Scientist: The target is a two-component response regulator from Rhodobacterales.

Target sequence: MARILIADDDPSYHQAFYAAVEVLGHEAVGVASSDKVVPALKEQRFDILFLDVLMPGGGAISTIHAVRAVDADLPIVIITGNAAVFDSPIVSEGLRMAQARVPKTAGLDDLRRVIDDLLA

Starting minibinder sequence: MSAWQALEREVETNPDPDFLALIEKAYRAARSGEIRRTARRMRDEVRSPKYQGHTADERRQIVKLFVRELAGYLKAEDAQ

Colleague: All structures and binding effects here are predictions from modelled interfaces, not measurements.

Scientist: What does E58I, in the binder's helix 5, do?

Colleague: It is expected to help, and becomes the parent. Both side chains rest against the target's A84, but isoleucine probably suits that small nonpolar surface better than charged glutamate. Elsewhere, binder I62 gains contact with target S88, while binder E8 loses its hydrogen bond to the target's G58 backbone.

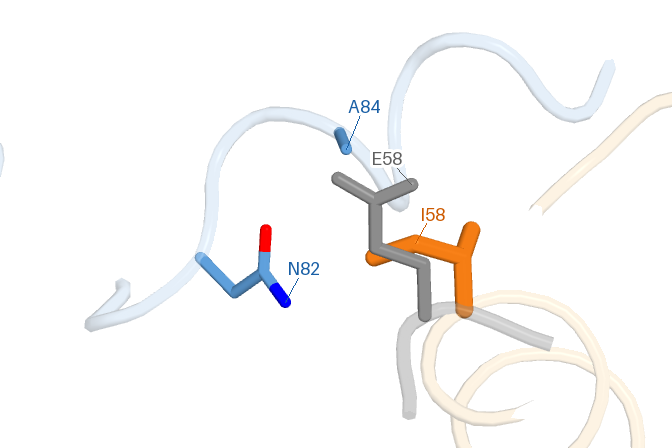
E58I beside target N82 and A84, with the old side chain gray, the new one orange and target residues blue. Dashes in these pictures mark polar contacts in a single prediction; some don't hold up in repeat predictions, and the text doesn't count them.

Scientist: And E69L, further along that helix?

Colleague: That variant ranks far worse, so E69 stays. The glutamate hydrogen-bonds to the backbone of target A60, I61 and S62, and to the S62 side chain. Leucine still touches target I61, but its side chain cannot accept hydrogen bonds, which likely explains the drop.

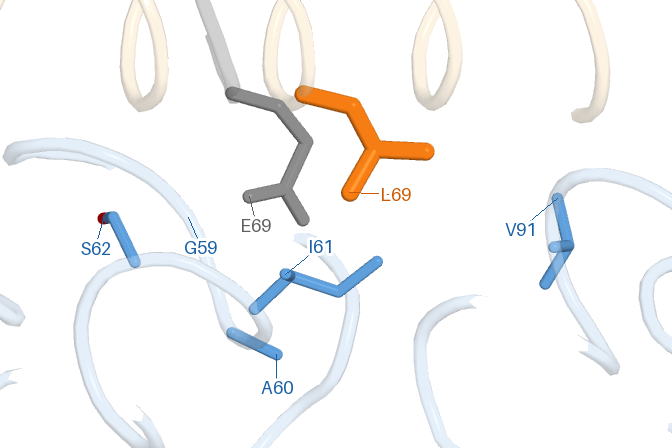
E69L with target G59, A60, I61, S62 and V91.

Scientist: What about V63G with L65I, both in helix 5?

Colleague: The pair ranks higher and is carried forward. Binder position 63 has no stable target contact before or after. Isoleucine at 65 keeps leucine's contacts with target V53, L54 and V91 and adds V85. Its branching may fit this hydrophobic patch better, though neither mutation can be credited separately.

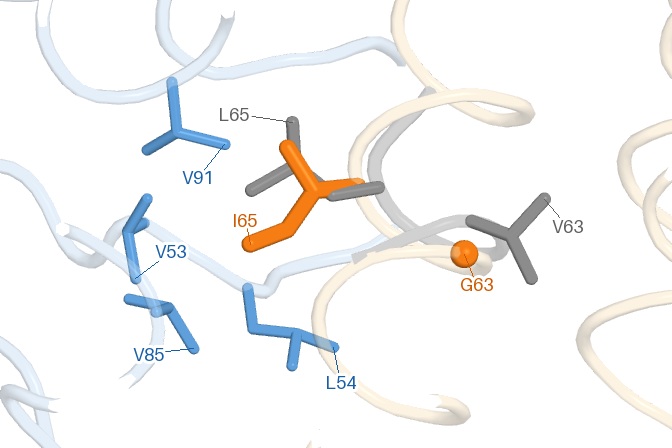
L65I and V63G with target V53, L54, V85 and V91.

Scientist: How do Q61K and R68P fare in the same helix?

Colleague: They are predicted to weaken binding greatly, and the parent stands. Lysine meets target N82 instead of glutamine's partners, L54 and V85. Proline gives up arginine's packing against target M55 and P56 and only grazes G58 and G59. Lacking a backbone NH, it may also distort the helix.

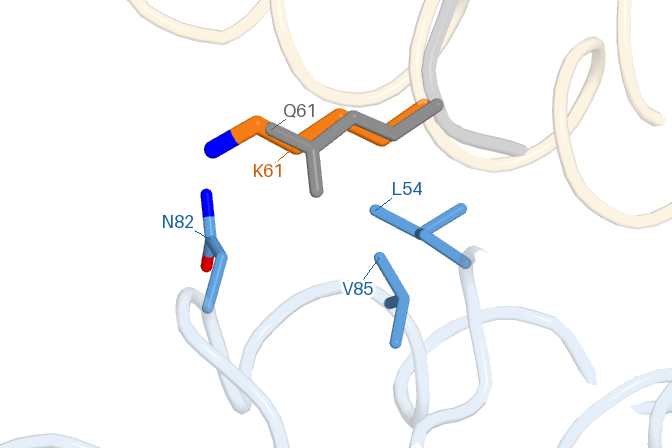
Q61K near target L54, N82 and V85.

Scientist: Suppose Q61S is paired with E69F.

Colleague: By the model, that variant is less likely to bind, and it is set aside. The short serine hardly reaches target L54 and V85. Phenylalanine lies against target I61 and H65 but forfeits glutamate's hydrogen bonds. As with leucine, nonpolar contact seems a poor substitute, although Q61S may share the blame.

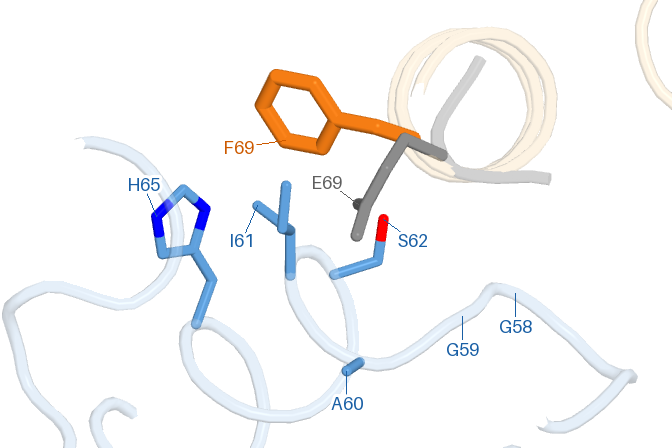
E69F beside the target's G58 to S62 stretch and H65.

Scientist: What happens with E45R in helix 3, plus I58P?

Colleague: The combination ranks far below the parent. Binder E45 normally hydrogen-bonds to target S88 and the I90 backbone, while binder I58 touches target N82 and A84. The variant has no reliable placement, so its contacts are unknown. Charge reversal could disrupt those bonds, and proline could disturb helix 5.

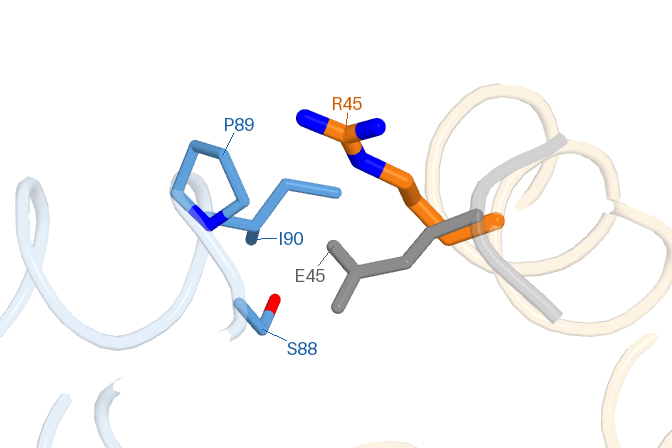
E45R with target S88, P89 and I90.

Scientist: And I58Q together with I62S, in helix 5?

Colleague: These are expected to hurt a great deal, so both isoleucines stay. Glutamine keeps contact with target A84 but loses N82. Binder I62 sits against target V85 and S88, whereas serine merely brushes V85, and binder Q61 loses that valine too. The polar replacements probably leave this largely nonpolar surface poorly covered.

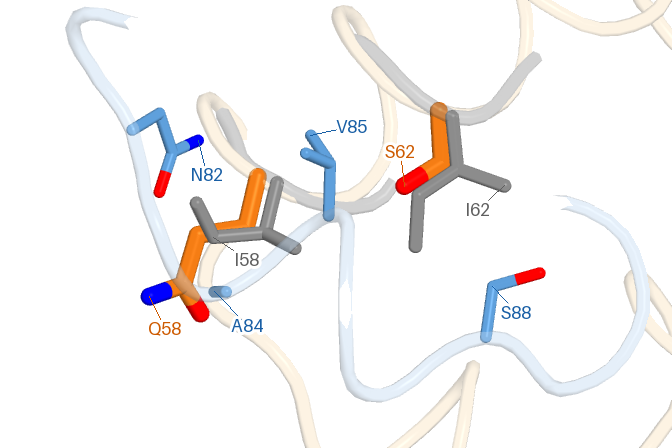
I58Q and I62S near target N82, A84, V85 and S88.

Scientist: What about E45K with F66W?

Colleague: The model makes this variant far less likely to bind, and neither mutation is kept. In the parent, E45 and helix 5's F66 both contact target I90, but the variant cannot be positioned with confidence. Lysine cannot accept hydrogen bonds as glutamate does, and tryptophan may be too bulky. Either could be responsible.

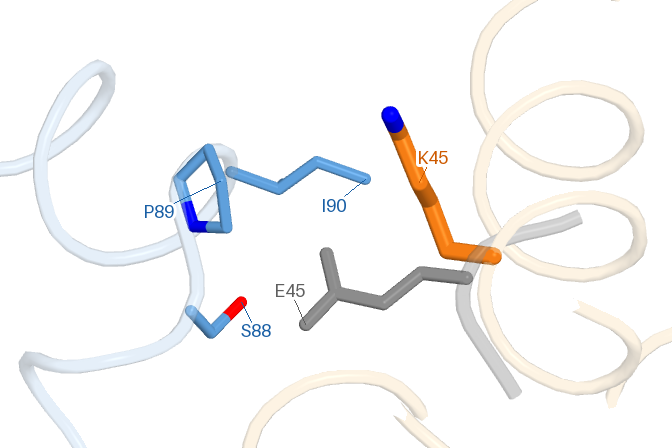
E45K beside target S88, P89 and I90.

Scientist: How does R68Q do alone?

Colleague: It ranks about level with the parent, which is retained. Arginine's packing against target M55 and P56 gives way to a hydrogen bond from glutamine to the M55 backbone. The exchange seems roughly even, suggesting that binder position 68 does not need a positive charge.

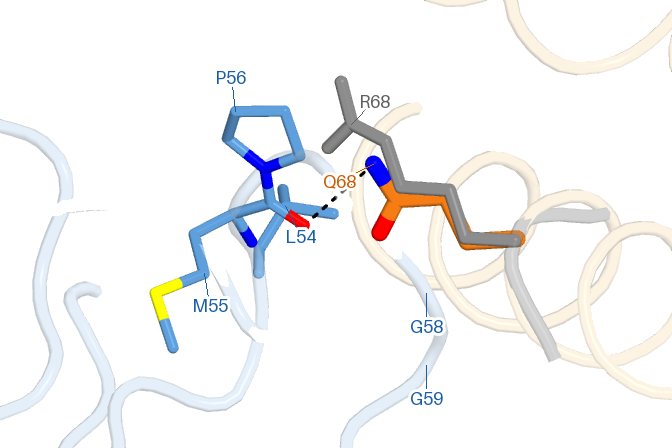
R68Q with target L54, M55, P56, G58 and G59.

Scientist: Where does I62R with I65Y land?

Colleague: Far lower in the ranking, leaving the parent unchanged. Between them, the isoleucines cover target V53, L54, V85, S88 and V91. No trustworthy arrangement emerges for their replacements. My inference is that this mostly hydrophobic patch has trouble accommodating a buried charge, a large rigid ring, or both.

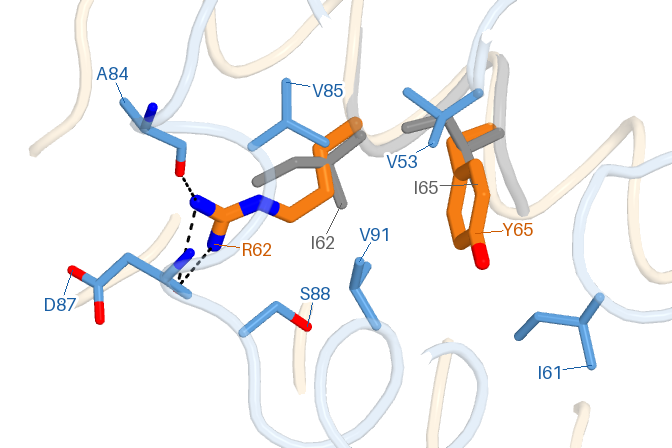
I65Y and I62R among target V53, I61, A84, V85, D87, S88 and V91.

Scientist: And I65M with R68Y?

Colleague: Together they are predicted to strengthen binding, and this variant becomes the parent. Flexible methionine keeps isoleucine's contacts with target V53, L54, V85 and V91. Tyrosine retains target M55 and P56 and adds L54, while its backbone hydrogen-bonds to that of target G59. Binder E8 also gains contact with target P56 and a hydrogen bond to the G57 backbone. The ring may cover this loop better, but methionine could contribute too.

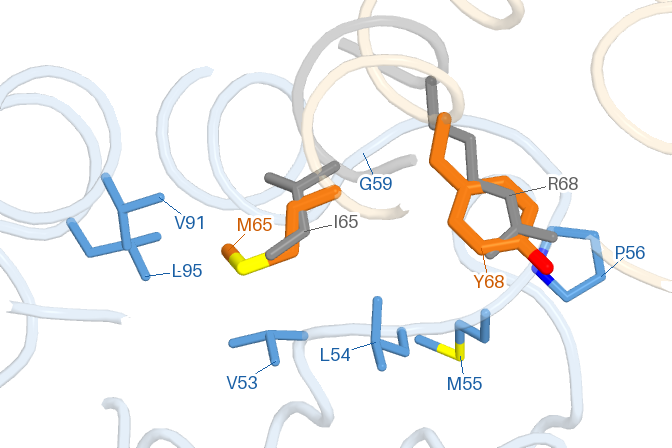
I65M and R68Y with target V53 to P56, G59, V91 and L95.

Scientist: What do E45K and E69R do together?

Colleague: They rank far worse, and both glutamates remain. The variant's placement is too uncertain to describe new contacts. In the parent, these carboxylates hydrogen-bond to the target around S88 and S62, respectively. Positively charged donors are probably ill suited to sites that seem to call for acceptors.

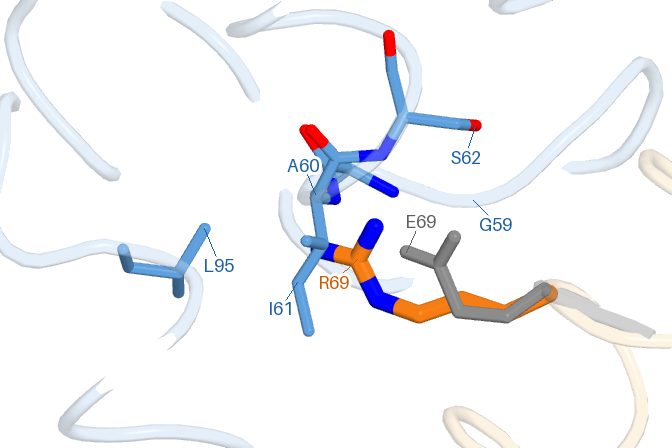
E69R, with the variant laid onto the parent's pose, near target G59 to S62 and L95.

Scientist: What about R41K, in helix 3?

Colleague: Predicted binding is essentially unchanged, and the parent keeps R41. Arginine leans on target I90 and forms a salt bridge with E93, whereas lysine only skims I90. The lost contacts do not explain the tie, though they may simply contribute little.

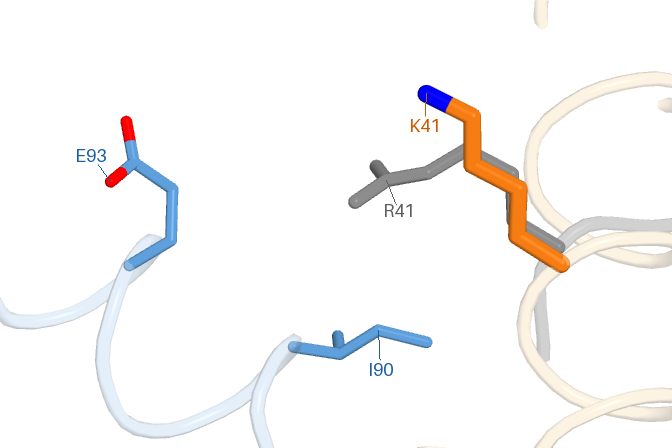
R41K beside target I90 and E93.

Scientist: Suppose E8I, in helix 1, comes with E45W.

Colleague: That pair is expected to hurt badly and is dropped. The model cannot settle on how this variant sits. Neither new side chain can accept the hydrogen bonds made by binder E8 at target G57 or binder E45 at target S88 and I90. Every variant replacing E45 ranks far lower, though always with another mutation present.

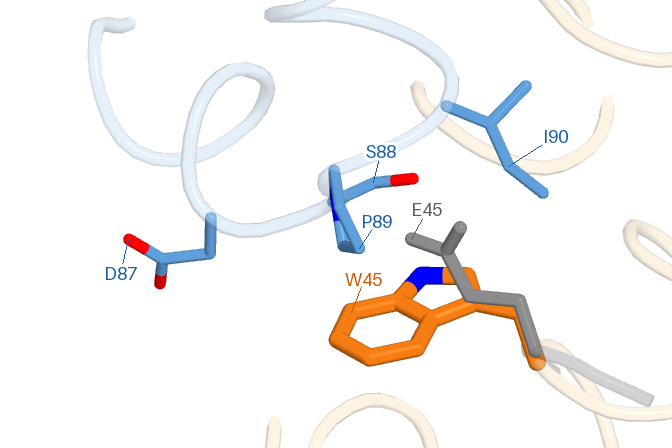
E45W with target D87, S88, P89 and I90.

Scientist: And E8N with D57L, in helices 1 and 5?

Colleague: Binding is predicted to weaken sharply, so the parent stands. The shorter asparagine scarcely reaches target G57, losing glutamate's hydrogen bond there and its contact with P56. Binder position 57 only grazes target N82 either way. Binder K50 and H54 also lose packing against target D87, and binder I58 against target N82, so the cost may be spread across the interface.

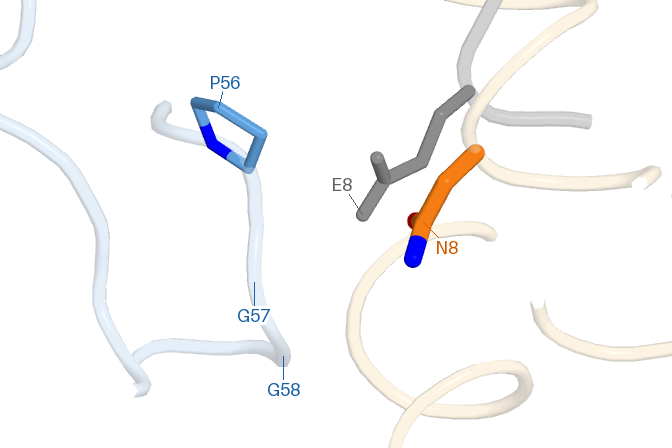
E8N near target P56, G57 and G58.

Scientist: How do I58E and Y68R compare with the parent?

Colleague: They rank lower and are not kept. Glutamate touches target A84 but loses N82. Arginine holds target M55 and P56 but lacks the L54 contact and the backbone bond to G59. Binder Q61 also shifts from target L54 and V85 to N82. Reduced nonpolar packing is a plausible cause, without singling out either mutation.

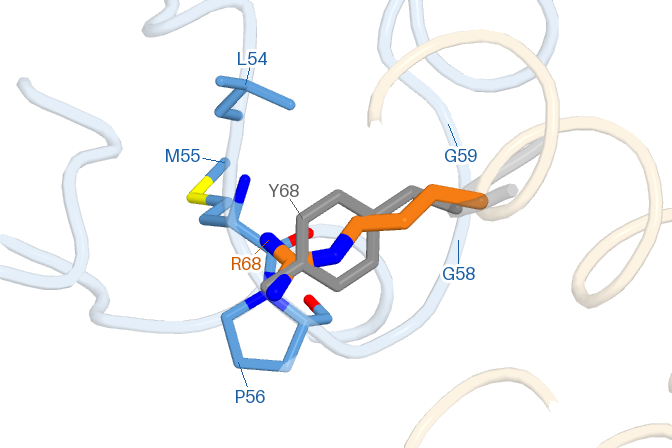
Y68R with target L54, M55, P56, G58 and G59.

Scientist: Which design ranks highest overall?

Colleague: The one carrying E58I, V63G, L65M and R68Y relative to the start. It ranks far better than the starting design, and its interface is predicted with confidence.

Its sequence: MSAWQALEREVETNPDPDFLALIEKAYRAARSGEIRRTARRMRDEVRSPKYQGHTADIRRQIGKMFVYELAGYLKAEDAQ

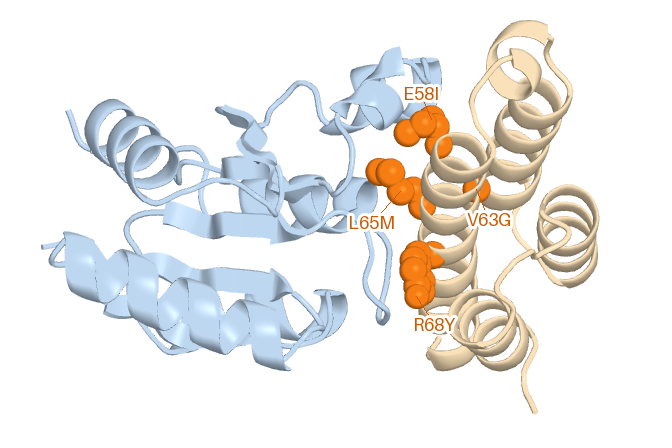
The whole final complex, with the target pale blue, the binder pale orange and side chains that differ from the start as orange spheres.

Scientist: So what does this target want from a binder?

Colleague: The predictions favor a nonpolar face on helix 5: isoleucines at 58 and 62 over target A84 and V85, methionine at 65 against target V53, L54, V85 and V91, and tyrosine at 68 along the target's L54 to P56 loop. Binder Q61 and F66 extend that packing. Around it, they favor hydrogen-bonding glutamates, most clearly at binder position 69, probably at 45 and possibly at 8. Much of this rests on paired mutations.

Lysine at binder position 41 appears tolerated, as does glutamine in place of arginine at 68. The predictions argue against nonpolar or positive replacements for those glutamates, and against combinations that put proline in helix 5, serine or lysine at 61, serine or arginine at 62, or tyrosine at 65.